User: A lysine stands out among the glycines, alanines and leucines of this site on a bacterial DUF2620 domain-containing protein. The binder is a helical minibinder of 67 residues.

Target: MQLNGKGVLNKMIRIAVGGAIDKAKIAEIIRKIGGEAVDVKIMSDIEAAMAVKNGNADYYIGACATGGGGALALAMALIGAAKCATVSMPGKPPQSENVRKAVKEGKVAFGFTNDHIEKAVPMIVNAILNNKEE

Starting binder: SNEEKELYKEIINALKSKEYYEKFYKEYMKSLKKNGKKDKEKIREVKKEYKIQSKLLDELIEALLKQ

Backbone model:
């Protein structure tokens, strides 16, 4: 929630890229979609989860080869499972309606399998950007 | 205190996350091994990742227990 009416468009959504694999590719896609609306930083998985826990980032996005379970192991421990969404797993592709619902529910950490980067990352970022609007 | 309750919840969450991750890893490895030698590189990749991520989770659990 913004208290400065002038500053609403100047506030960037802070995204910490964690997880185990493909962090540079994930960050690239996030930046392409979010442009100036997002501030993306690649971190170790612990640092990314801690950044969200401490309020230094708004969202955690991360991938691993085992899917949401591996990417979110540290995030669930530090942020809490209730704030985490498993976006996909091997053989279980991401679904945009589930991602939109997770963002609406206040989930702040999103994990998926790196095989699904091209679908999962746009779904997450678009859901985040659309939620800011409302 | 609320701080002690929150630390206890964090420890429990980390232990549950470790259990879930191990269970999922084992089931996925079974699936990969059934597909024969075409999955050899994926098996190596997944094993390496599990070792790294599991160690980080163990270190987090130890750090929480020392508080």

What does K42S do in the binder's second helix?

Model: All structures and binding effects here are computed, not measured. K42S underperforms the starting design in silico. Binder K42 forms a salt bridge with target D115, which short, neutral serine cannot supply, and the design has no reliable pose. The starting design remains the baseline, the best so far.

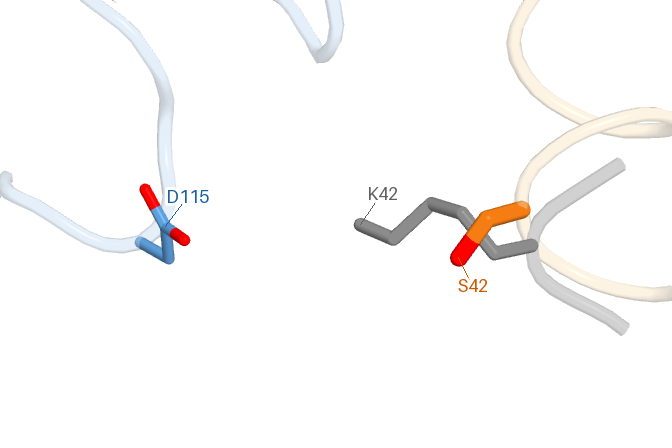
K42S near target D115, with the old side chain gray, the new one orange and target residues blue. These views use one predicted model apiece and draw its polar contacts as dashes; the discussion ignores those that don't recur across predictions.

User: What about L56Y, on the same helix?

Model: It is predicted to be damaging. Binder L56 rests against target I46 and L74. Tyrosine may fit that hydrophobic patch poorly, though its placement is uncertain.

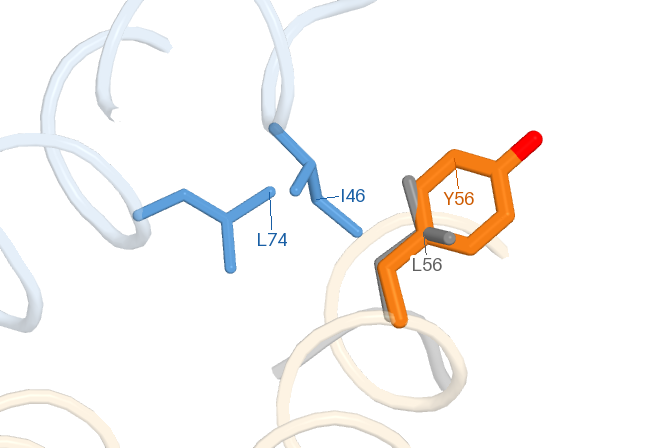
L56Y beside target I46 and L74.

User: And E49V/Q53K?

Model: The pair is computed to be unfavorable. Binder E49 lies against target A20, C64 and A65 and hydrogen-bonds to the A65 backbone, while binder Q53 touches target A20 and hydrogen-bonds to target D45. Valine cannot make a side-chain hydrogen bond, but no dependable pose emerges and neither edit is isolated.

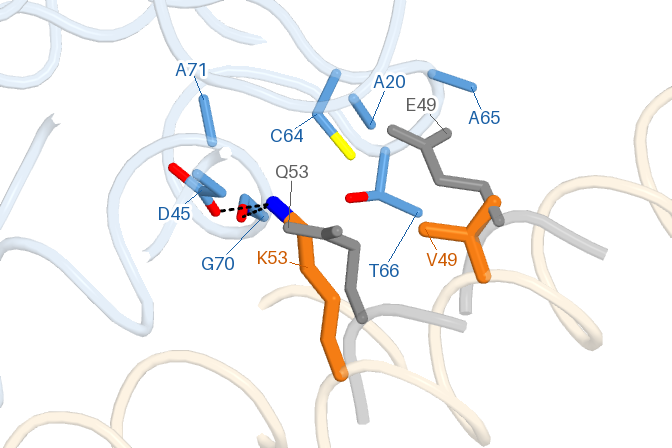
E49V/Q53K near target A20, D45, C64 and A65.

User: How does Y28M fare, in the first helix?

Model: Expect a weaker binder. Binder Y28 leans on target T66 and P90. Rings often stack well on proline, which may be what methionine lacks, though the model cannot place this design reliably.

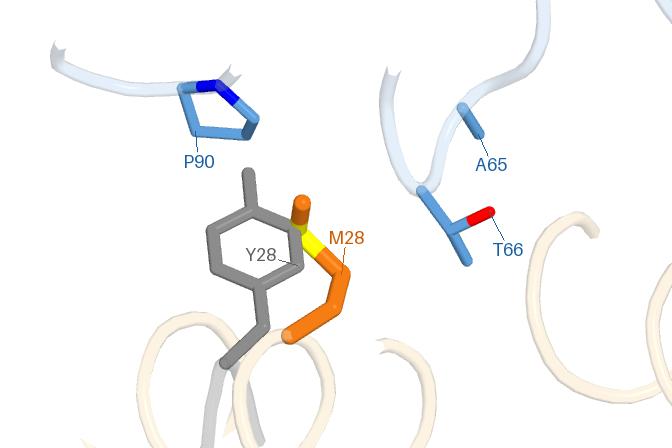
Y28M with target T66 and P90.

User: What happens with A14L?

Model: It underperforms in silico. Binder A14, in the first helix, only grazes target A77. The pose becomes uncertain with leucine, perhaps because there is little room. The baseline is still the starting design.

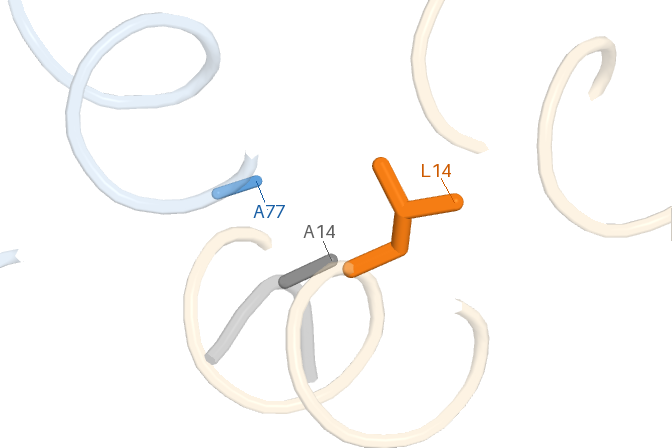
A14L next to target A77.

User: And A14S/Q53I?

Model: This design outperforms the baseline in silico and replaces it. Binder S14 just brushes target A77, as alanine does. Binder I53 trades glutamine's contacts with target A20 and D45 for packing on target G70, where the lack of a side chain lets a hydrophobic group approach the backbone. Binder L57 also gains target A73, while binder L56 loses target I46. Neither edit can take sole credit.

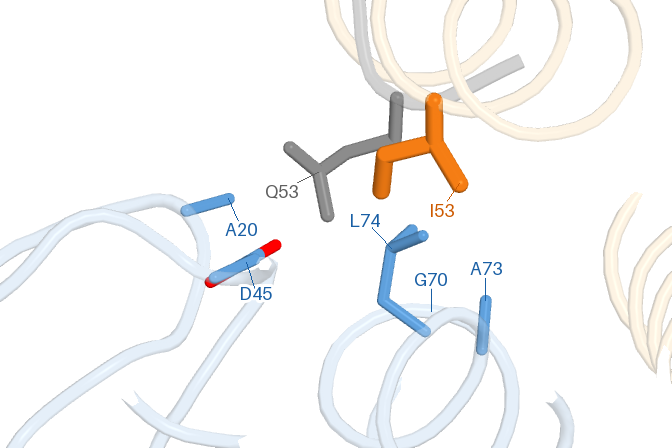
Q53I among target A20, D45 and G70.

User: What does E49S do?

Model: It is predicted to be damaging. Serine is probably too short to reproduce glutamate's packing on target A20, C64 and A65 or its backbone hydrogen bond. As with valine here, no trustworthy pose results.

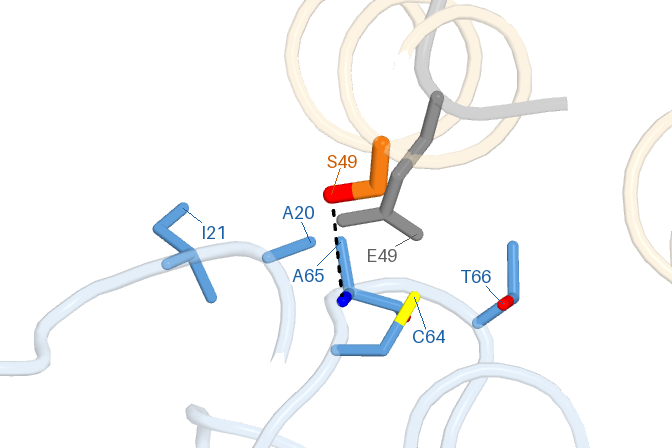
E49S beside target A20, C64 and A65.

User: How about E45K, one turn away?

Model: The charge reversal is computed to be unfavorable. Binder E45 sits against target A65, and the lysine design has no settled pose. That contact does not explain why charge would matter.

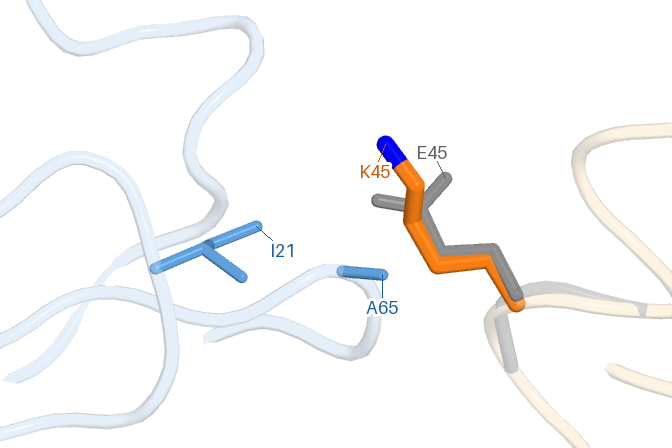
E45K near target I21 and A65.

User: What about Y20H/Y28E?

Model: A much weaker binder is expected. In the first helix, Y20 covers target G69 and M76, and Y28 covers target T66 and P90. Smaller, more polar residues plausibly suit these surfaces poorly, but the pose is unresolved and the blame cannot be divided.

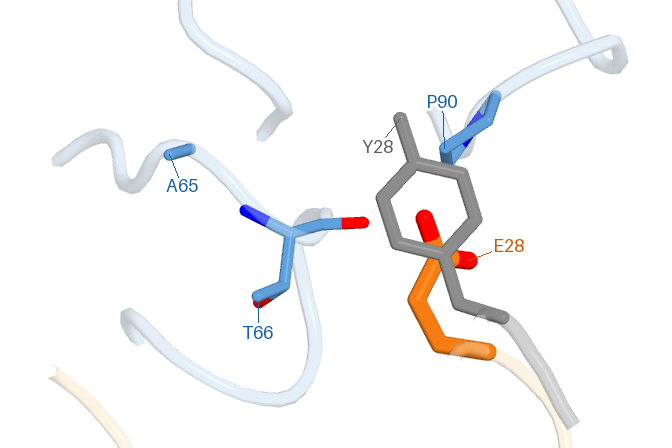
Y28E beside target T66 and P90.

User: And F24I, between those tyrosines?

Model: It is predicted to be highly advantageous and joins A14S/Q53I in the baseline. Binder F24 contacts target G69 and M89, while isoleucine keeps only M89. Binder E6 gains a salt bridge with target K53, and binder L57 leaves target L74. The compact side chain may let the helix seat better, though the contacts do not fully explain so large a gain.

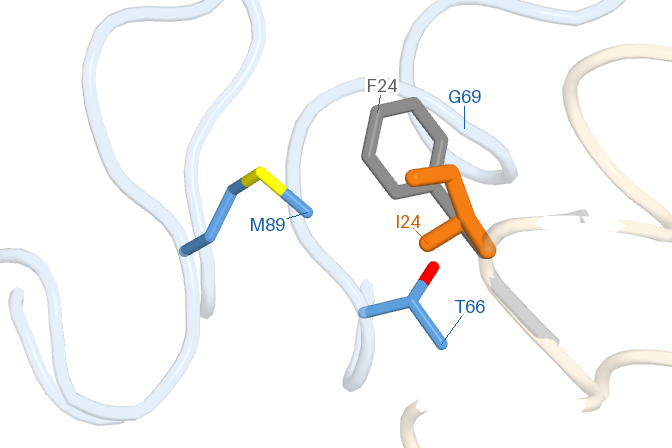
F24I among target T66, G69 and M89.

User: What does E10R/L56I do?

Model: It underperforms badly in silico. Binder E10, in the first helix, pairs with target K53, whereas arginine puts a like charge beside that lysine. Binder I56 keeps leucine's contact with target L74, but binder L57 loses target A73. Repulsion is a likely contributor, although the edits are not separated.

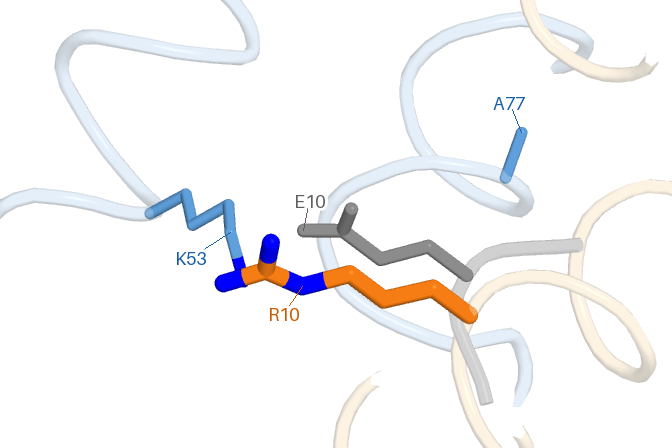
E10R near target K53 and A77.

User: How does L60F fare, late in the second helix?

Model: It is computed to be unfavorable. Binder L60 meets target L78, and phenylalanine reaches target A77 as well. Binder Y20 gains packing on target G68 and a hydrogen bond to target T86, while binder L57 loses target A73. The ring may shift the binder, so added contacts need not mean a better fit.

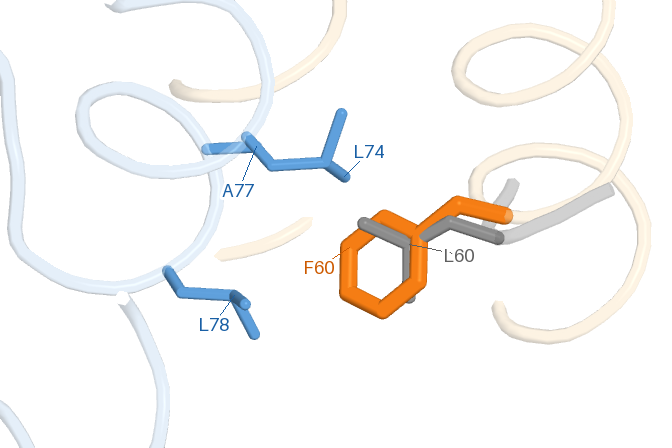
L60F against target A77 and L78.

User: And S14F/I53F?

Model: The pair is predicted to be very damaging. Binder F14 presses on target A77 and L78, where serine hardly reaches A77. Binder F53 extends beyond target G70 to A20, D45 and A71. Binder Y21, I24 and L57 gain contacts, but binder E6, N13 and Y20 lose target K53, A77 and G69, respectively. Added bulk may displace the helices, which would also fit A14L.

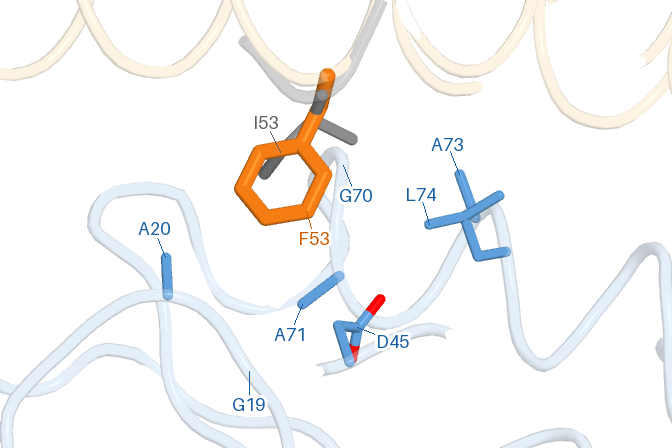
I53F among target A20, D45, G70 and A71.

User: What about Y20L?

Model: Expect weaker binding. Leucine retains tyrosine's contact with target M76 but loses target G69, which binder I24 picks up. Binder Y21 and L57 gain target A73 and L74, respectively, while the binder E6 salt bridge disappears. Tyrosine's broad ring probably spans this surface better.

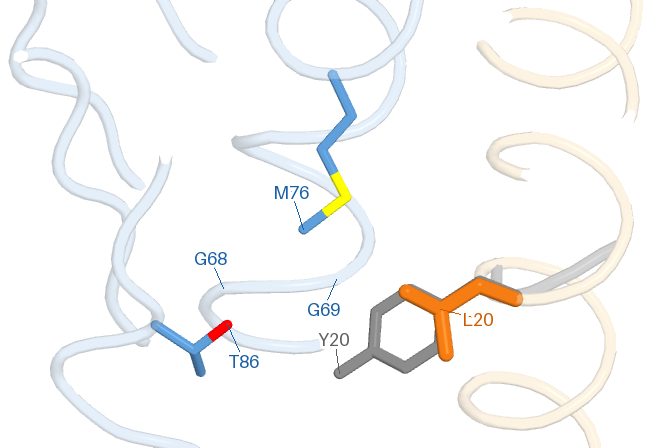
Y20L near target G69 and M76.

User: And E10L?

Model: It outperforms the baseline in silico and is carried forward. Binder position 10 exchanges its salt bridge with target K53 for packing on target L78. Covering that leucine may be worth more than the ion pair, especially as binder E6 can partner the lysine.

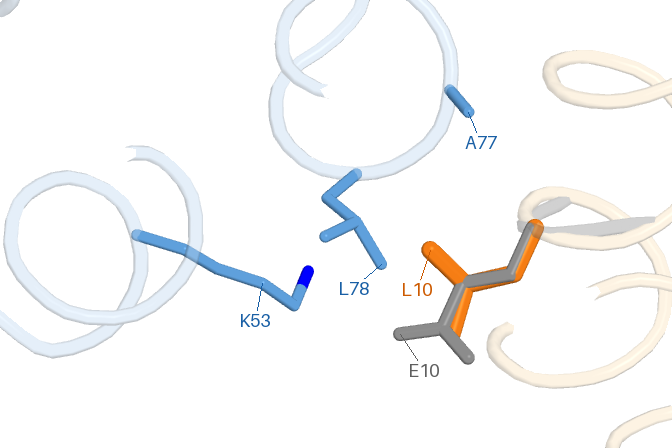
E10L with target K53, A77 and L78.

User: What does K23Q/K47E do?

Model: It is predicted to be tolerated, with no real change, and is not adopted. These positions, in the first and second helices, make no lasting target contact before or after.

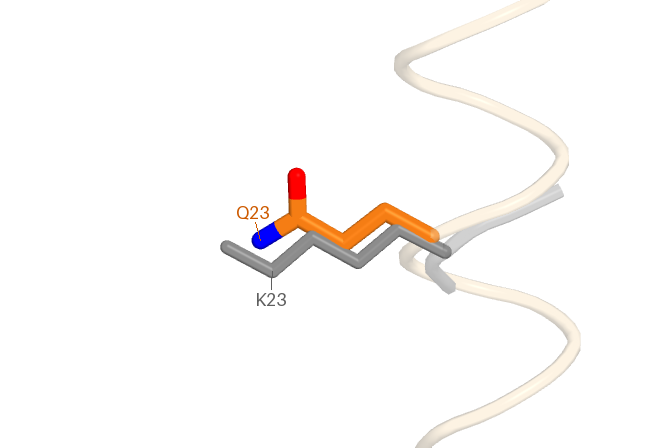
K23Q, with no target residue close enough to draw.

User: And K23Q alone?

Model: It is computed to be neutral, so the baseline stays. Neither lysine nor glutamine steadily engages the target here, which probably explains the indifference.

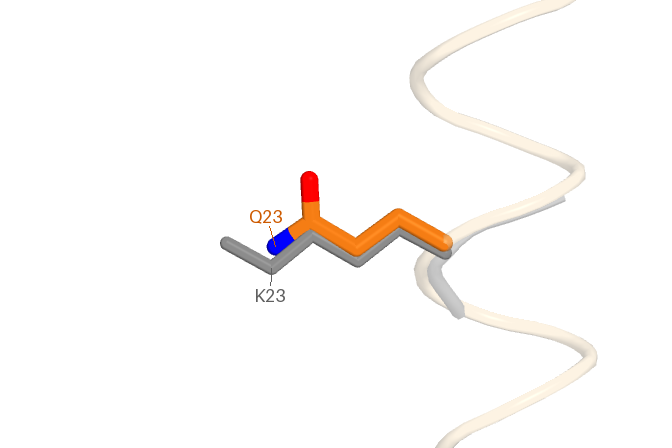
K23Q alone, with no target residue within drawing range.

User: Which design is best overall, and what does this target want?

Model: The best carries E10L/A14S/F24I/Q53I. It is expected to be a much stronger binder than the starting design, and its interface is modeled with confidence.

Best binder: SNEEKELYKLIINSLKSKEYYEKIYKEYMKSLKKNGKKDKEKIREVKKEYKIISKLLDELIEALLKQ

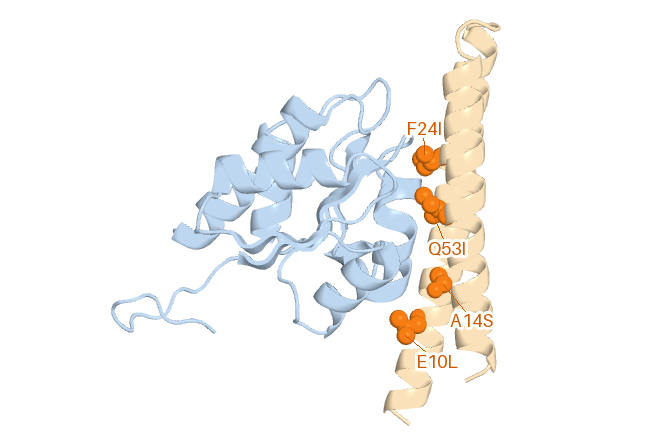
The whole final complex, with the target pale blue, the binder pale orange and side chains that differ from the start as orange spheres.

The predictions favor medium-sized aliphatic side chains on the binder: L10 and L60 on target L78, I24 on target T66 and M89, and I53 on target G70, although I53 arrives only together with S14. They favor tyrosine at binder position 20, over target G69 and M76, and at 28, on target P90, along with leucine at 56 and a small residue at 14.

Among the binder's polar residues, they favor keeping K42 for target D115, E49 for the target A65 backbone, and E45. Binder E6 pairs with target K53 and binder S17 hydrogen-bonds to the target A73 backbone, but neither is edited. Binder positions 23 and 47 appear permissive.

The predictions argue against extra bulk at binder positions 14, 56 and 60 and against shortening 42 or 49. On evidence from paired edits only, they also disfavor a ring at binder position 53 and a positive charge beside target K53.